# Fitting a helical minibinder to a putative quinol monooxygenase

A surface rich in arginine, lysine and glutamate poses a chemical problem: its charges are already well served by water, and a binder must compensate for whatever water it displaces. The site considered here, on a putative quinol monooxygenase from Campylobacter curvus, mixes such residues with nonpolar ones across helices and strands. The binder is a helical protein of 94 residues. All structures are computer models, and every effect on binding is predicted from them rather than measured.

Target sequence: MRTRRHTHSTERAHIGESELIRSKISPASLFNLVKVSIAPQNAAKFSQIVNEEIHKTMEKEPNVLAIYALNLKDAPNEWIFFEIYADEAAYEAYRGMPHFRAYIEQSKDMVVRKEFIKIKNLISISKGAFAG

Starting binder: MSKEEKFIENFIKKKSEVLKELFPDPEKRRKFARKLAKALFEAAEEKSQEEREKKVRKFLEENVKGKNAEEVVERIINQTLNYGYDMYLLSKDE

In silico complex, binder last:
Amino acid sequence: MRTRRHTHSTERAHIGESELIRSKISPASLFNLVKVSIAPQNAAKFSQIVNEEIHKTMEKEPNVLAIYALNLKDAPNEWIFFEIYADEAAYEAYRGMPHFRAYIEQSKDMVVRKEFIKIKNLISISKGAFAG
Amino acid sequence: MSKEEKFIENFIKKKSEVLKELFPDPEKRRKFARKLAKALFEAAEEKSQEEREKKVRKFLEENVKGKNAEEVVERIINQTLNYGYDMYLLSKDE
Repeated sequence: MRTRRHTHSTERAHIGESELIRSKISPASLFNLVKVSIAPQNAAKFSQIVNEEIHKTMEKEPNVLAIYALNLKDAPNEWIFFEIYADEAAYEAYRGMPHFRAYIEQSKDMVVRKEFIKIKNLISISKGAFAG
Repeated sequence: MSKEEKFIENFIKKKSEVLKELFPDPEKRRKFARKLAKALFEAAEEKSQEEREKKVRKFLEENVKGKNAEEVVERIINQTLNYGYDMYLLSKDE
């Protein structure tokens, strides 16, 4: 027998932070994969600046859905950023925001190389968000 | 210096190495980097990433020849297009 266990209230009760992220991602969503190489003398300061900017972004930009900033174990001056935007318009708006431009200004002389990597296929499955 | 001149000189200083394989000669490399920086600056007037990329790709396809030209063009775009636009946006803050 089919039951109302899938009731709207029950499903909403099980919706956590990860469900909110999934509900905002759509076929129009934009995914950026970026490699960034940092000059060695700037490693600690760059890490601080990135952490501050990501916090501001999550506070101010509801259409920037997630930013994962990864510092590589065997290449400590190398970073990978995986960024999720609700759509292309969200990305364009974010790039124009004063706090993002300030981050670019602060970091421009620390960055030796930045390369955007084209993504052919994305398979995204998650049970929950995590705090970085 | 004008905003465009500052943009071009910064690009030459920071990004010319992307072109080292294509132009091993430093003088030719600097001349091409200047042309590419100008193309990036002009393309930044476009309202969408797609249109900015289209303009820069056209410039690169007209100027990059050879057996592996497509791969070289993609590598340059991936390392310069978004950098250029972000620097352009900074220039508007002044």

Each step modifies the running best, initially the starting design, and is compared with it. Target residues are labelled as such, and all others belong to the binder.

## Helices 4 and 5 against the charged surface

Step 1 changes leucine 89 to phenylalanine, and predicted binding is weaker. The leucine, on helix 5, rests against target Arg95. The ring keeps that contact and also reaches target Gly96 and Arg101, but it may fit this spot less comfortably than a smaller, branched side chain.

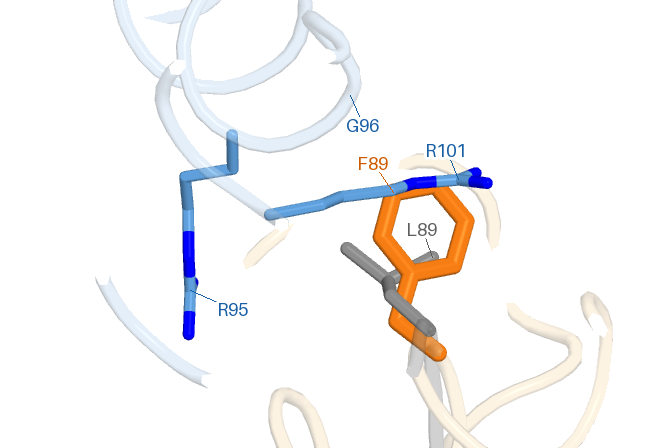
Leucine 89 (gray, old side chain) to phenylalanine (orange, new side chain), with target Arg95, Gly96 and Arg101 in blue. Only one of the repeated predictions is pictured each time, with dashes for its possible hydrogen bonds; the text goes by what most predictions agree on, which may be fewer bonds.

Step 2, tyrosine 85 to asparagine, is computed to be unfavorable. The ring's packing against target Arg95 gives way to a backbone hydrogen bond. Asp86 gains a salt bridge to target Lys114, but Gln49 and Asn82 lose hydrogen bonds to target Arg95. An aromatic face probably suits the flat end of that arginine better than a short amide does.

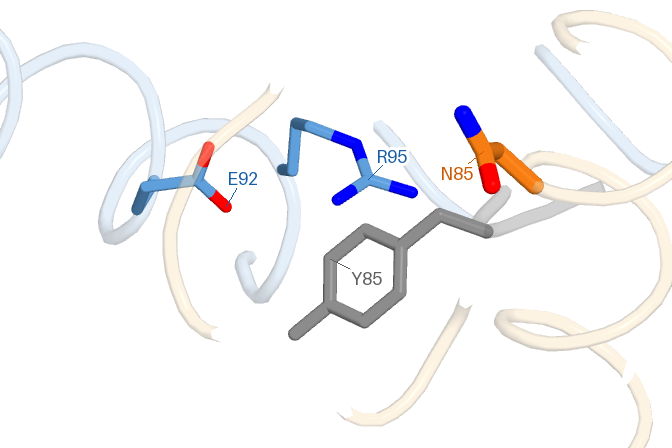
Tyrosine 85 to asparagine, with target Glu92 and Arg95.

Step 3 converts glutamine 79 to glutamate, leaving predicted affinity about the same. The residue still lies against target Glu115 and now forms a salt bridge with target Arg113. Repulsion between the glutamates plausibly offsets that attraction, and the starting design stays.

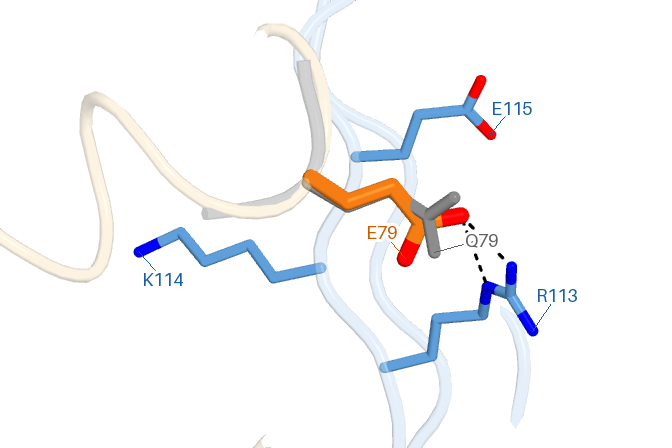
Glutamine 79 to glutamate, with target Arg113, Lys114 and Glu115.

Step 4 combines arginine 52 to serine with glutamate 74 to arginine, and computed binding goes down sharply. The original residues form salt bridges, Arg52 on helix 4 with target Glu92 and Glu74 on helix 5 with target Lys118. The variant cannot be placed reliably on the target. Removing one charge and reversing the other could both contribute.

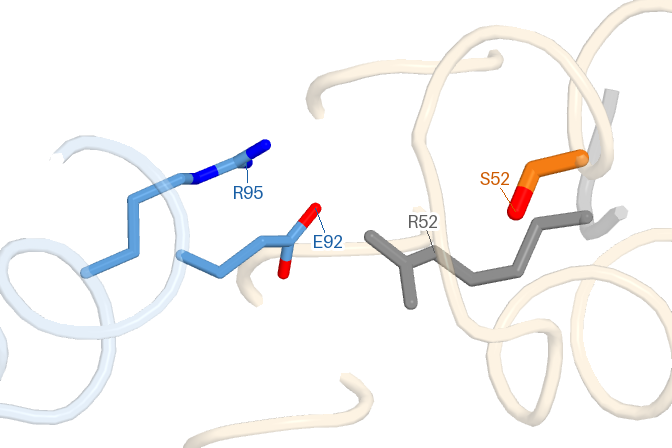
Arginine 52 to serine, with target Glu92 and Arg95.

In step 5, glutamine 49 to lysine and leucine 89 to histidine give much weaker predicted binding. Gln49, on helix 4, hydrogen-bonds to target Arg95, whereas lysine only grazes target Glu88, Tyr91 and Glu92. Histidine leaves target Arg95 to hydrogen-bond with target Arg101. Asn78 also loses its backbone bond to target Phe116, so the disturbance spreads, and neither substitution can be blamed alone.

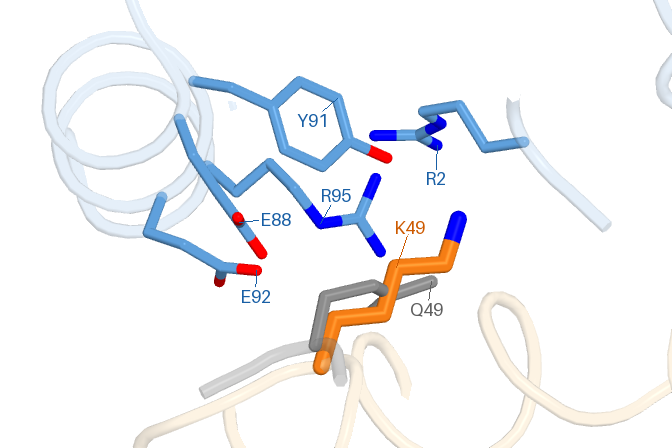
Glutamine 49 to lysine, with target Glu88, Tyr91, Glu92 and Arg95.

With glutamine 49 to arginine and aspartate 93 to methionine, step 6 is predicted to bind far worse. Arg49 trades the hydrogen bond to target Arg95 for contacts that include target Leu30, Asn32, Tyr91 and Phe116. Methionine still touches target Arg101 but cannot form the aspartate's salt bridge. Placing a positive charge near target Arg95 may be costly, though both steps that do so include another substitution.

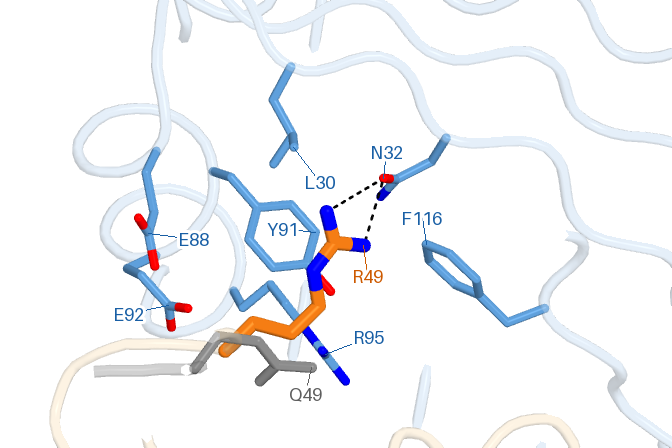
Glutamine 49 to arginine, with target residues including Leu30, Asn32, Tyr91, Arg95 and Phe116.

## The strand edge and outlying positions

Step 7 pairs isoleucine 12 to valine with glutamate 27 to lysine, and computed binding hardly moves. These positions, on helices 1 and 3, make no persistent target contact before or after.

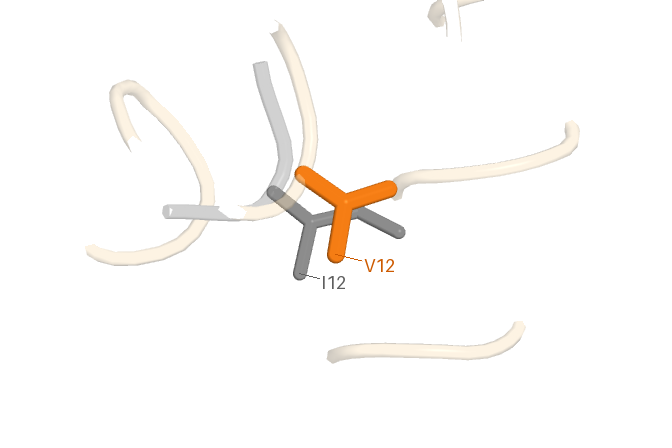
Isoleucine 12 to valine, with no target residue near enough to show.

Step 8 changes asparagine 78 to phenylalanine, and predicted affinity decreases greatly. Asn78, on helix 5, lies against target Phe116, shares a backbone-to-backbone hydrogen bond with it, and hydrogen-bonds to target Lys118. The variant has no dependable modelled position. A bulky ring lacks the amide's polar groups and probably keeps the backbones from approaching closely.

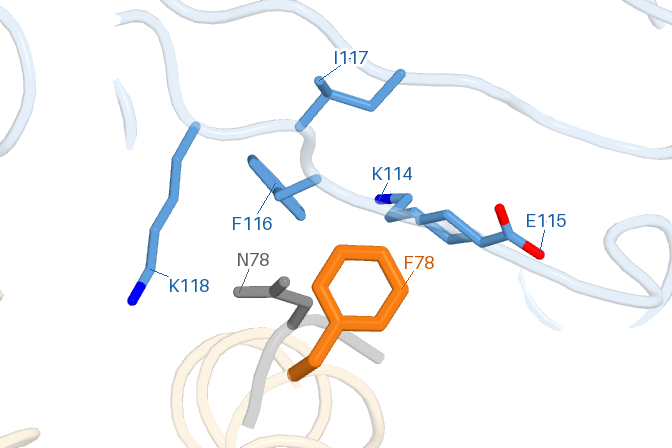
Asparagine 78 to phenylalanine, with the target segment from Lys114 to Lys118.

Step 9 combines glutamate 27 to lysine with glutamine 79 to glutamate, with little change in predicted binding. Position 27 stays clear of the target, while Glu79 again sits between attraction to target Arg113 and repulsion from target Glu115.

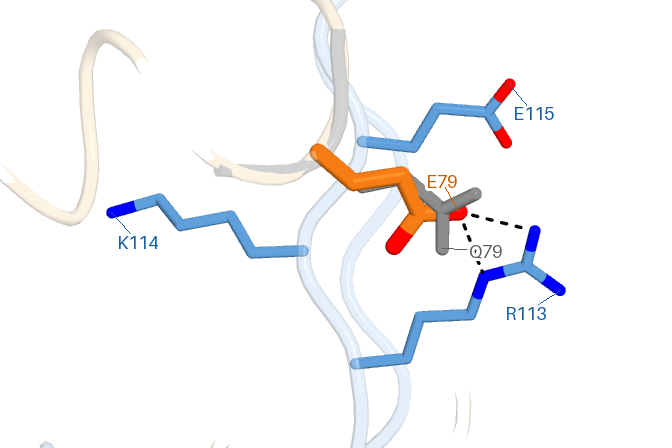
Glutamine 79 to glutamate, with target Arg113, Lys114 and Glu115.

Step 10, glutamate 27 to lysine alone, is computed to be roughly neutral. Neither side chain engages the target, which likely explains why reversing the charge matters so little. The starting design remains the running best.

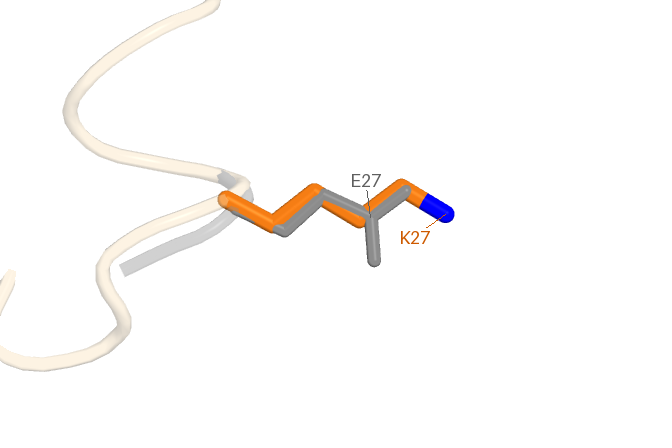
Glutamate 27 to lysine, with no target residue in range.

## Helix 1 and the borders of the site

Step 11 changes methionine 87 to leucine, and predicted affinity increases. Methionine, on helix 5, lies against target Lys108, while leucine only brushes that residue and target Ile104. Nearby, Tyr83 settles against target Val111 and Lys114, and Lys14 exchanges its salt bridge with target Asp109 for a hydrogen bond to the backbone of target Lys108. The less flexible leucine may help by seating its neighbors. This design becomes the running best.

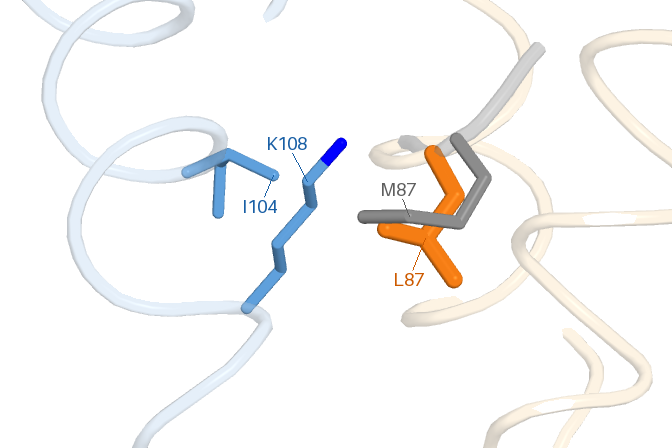
Methionine 87 to leucine, with target Ile104 and Lys108.

In step 12, lysine 13 to phenylalanine and lysine 15 to phenylalanine make computed binding go up. Both sit on helix 1, where Lys15 had grazed target Val112, yet neither ring holds a lasting target contact. Instead, Lys14 gains a hydrogen bond to the backbone of target Val111, Asn82 bonds to target Tyr91, and Leu87 packs against target Lys108. The benefit appears indirect, perhaps from removing positive charge near a basic surface. Both substitutions are carried forward, their separate effects unknown.

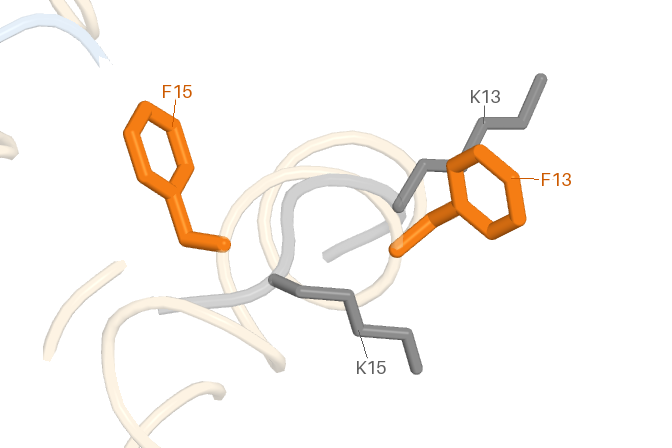
Lysines 13 and 15 to phenylalanine, with no target residue close enough to draw.

Step 13, lysine 14 to valine with asparagine 82 to valine, is predicted to bind about as well. Val14 touches target Lys108 but gives up the lysine's hydrogen bonds. Val82 loses the bond to target Tyr91, keeping a backbone bond to target Arg95 and contact with target Phe116. New interactions, including a salt bridge from Glu21 to target Arg113, may compensate. The pair is not kept.

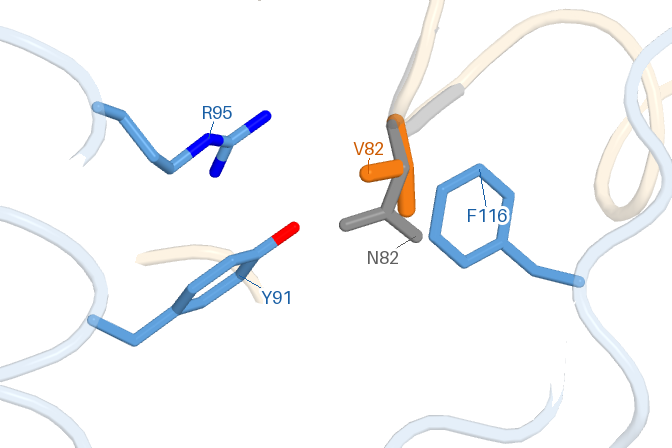
Asparagine 82 to valine, with target Tyr91, Arg95 and Phe116.

Step 14 lengthens aspartate 93 to glutamate, and predicted affinity holds level. The salt bridge from this end of helix 5 to target Arg101 disappears, while Glu21 pairs with target Arg113. Either the lost bridge is worth little or the new one replaces it. Asp93 stays.

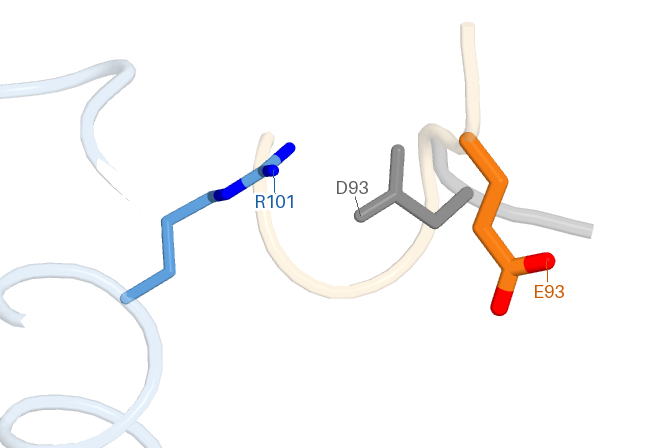
Aspartate 93 to glutamate, with target Arg101.

Changing arginine 57 to tyrosine in step 15 leaves computed binding essentially unchanged. On helix 4, a like-charge encounter with target Lys118 becomes a hydrogen bond, but Asn82 loses its bond to target Tyr91. These effects may cancel, and Arg57 is retained.

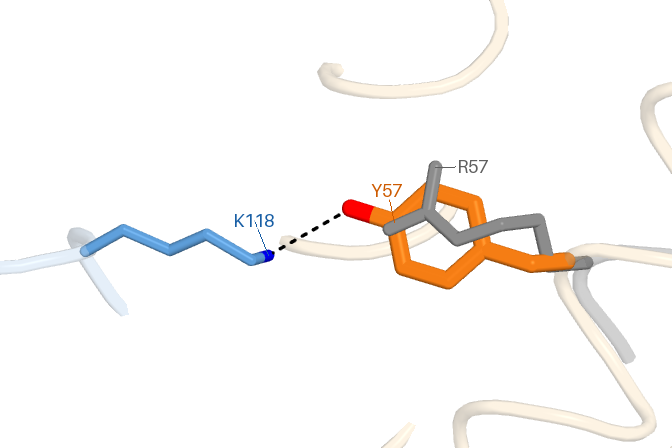
Arginine 57 to tyrosine, with target Lys118.

Step 16 changes glutamate 4 to serine, and predicted binding is stronger. Neither residue has a stable target contact, but helix 1 now meets the target differently. Phe7 lies against target Lys108 and Phe11 against target Val111 and Val112, while Lys14 loses its hydrogen bonds to the target backbone. The new nonpolar packing may account for the gain, though the contacts do not show how serine brings it about. This is the new running best.

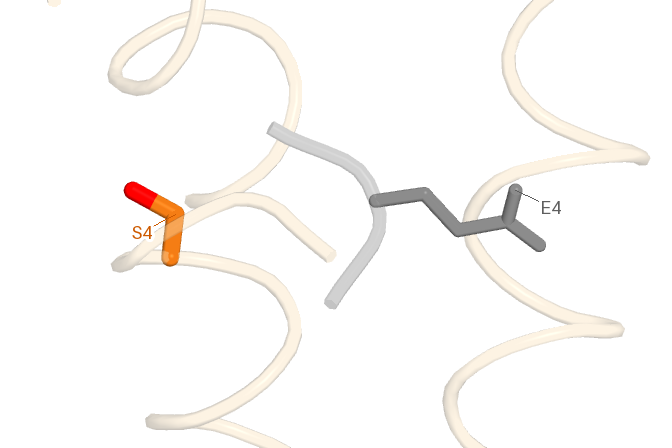
Glutamate 4 to serine, with the old binder overlaid on the new pose and no target residue near enough to show.

## The face of helix 5

Step 17, tyrosine 83 to phenylalanine, is computed to be strongly unfavorable. The ring keeps its contact with target Lys114 and adds target Val111, but Phe11 loses its hold on target Val111, Val112 and Arg113. Only a hydroxyl has been removed, which suggests that this group helps maintain the arrangement of helix 1.

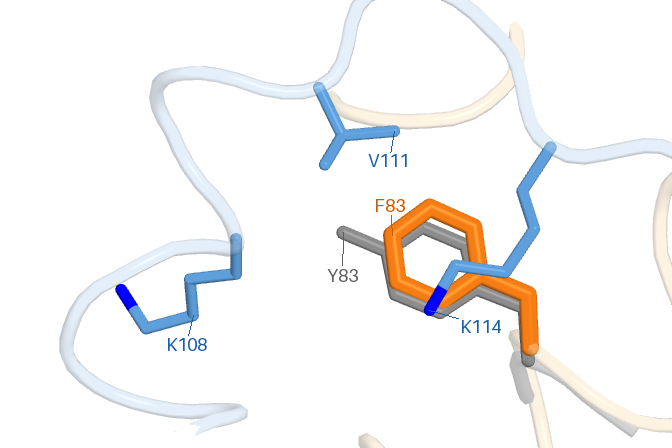
Tyrosine 83 to phenylalanine, with target Lys108, Val111 and Lys114.

Step 18 changes tyrosine 83 to asparagine, and predicted affinity decreases steeply. Asparagine also touches target Lys114, and the same Phe11 contacts vanish. Since neither a plain ring nor a short polar group suffices, the position seems to need tyrosine's combination of reach and polarity.

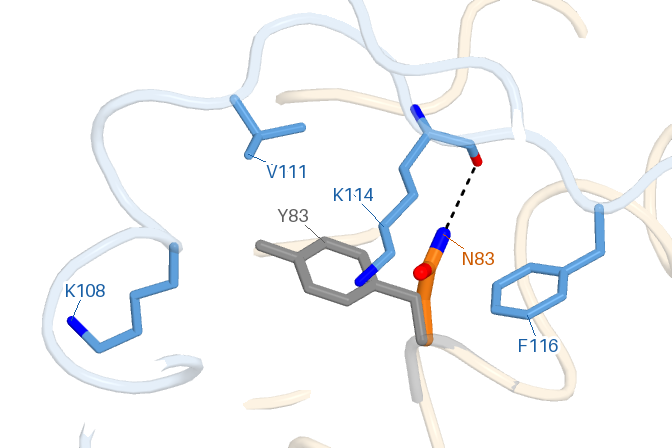
Tyrosine 83 to asparagine, with target Lys108, Val111, Lys114 and Phe116.

In step 19, leucine 90 to phenylalanine is predicted to bind much worse. Leucine rests against target Arg101 and Glu105, whereas the ring shifts to target Glu105 and Lys108. Phe15 gains contact with target Arg113 and Lys114, but Phe11 leaves target Val111 and Val112. The added bulk probably changes how the whole binder sits.

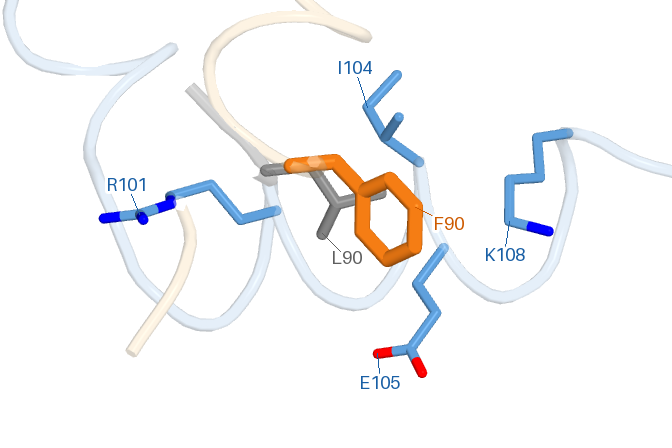
Leucine 90 to phenylalanine, with target Arg101, Ile104, Glu105 and Lys108.

## The complete interface

The best design is that of step 16, with a confidently modelled interface and far stronger predicted binding than the start. It carries glutamate 4 to serine, lysines 13 and 15 to phenylalanine, and methionine 87 to leucine.

Final binder: MSKSEKFIENFIFKFSEVLKELFPDPEKRRKFARKLAKALFEAAEEKSQEEREKKVRKFLEENVKGKNAEEVVERIINQTLNYGYDLYLLSKDE

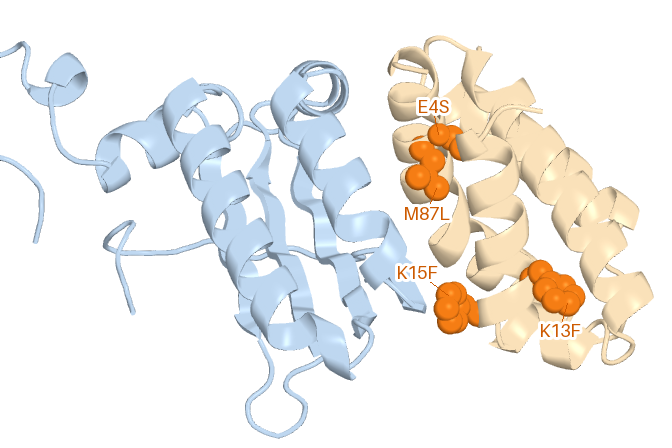
The final complex, with the target in pale blue, the binder in pale orange and the substituted side chains as orange spheres.

The predictions favor a binder anchored by helix 5. They call for the small amide of Asn78 beside target Phe116 and Lys118, the ring of Tyr85 on target Arg95, and tyrosine at position 83 against target Lys114. Leucine is preferred to phenylalanine at positions 89 and 90, and to methionine at 87. Helix 1 extends the interface, with Phe7 on target Lys108, Phe11 on target Val111 to Arg113, and Phe15 on target Val112.

The favored design also keeps the salt bridges from Arg52 to target Glu92, Glu74 to target Lys118 and Asp86 to target Arg95, although none was tested by a substitution of its own. Positions 27, 57 and 79 tolerate the changes tried. The predictions argue against bulky rings at 78, 89 and 90, against replacing the tyrosines at 83 and 85 and, less certainly, against a positive charge at 49.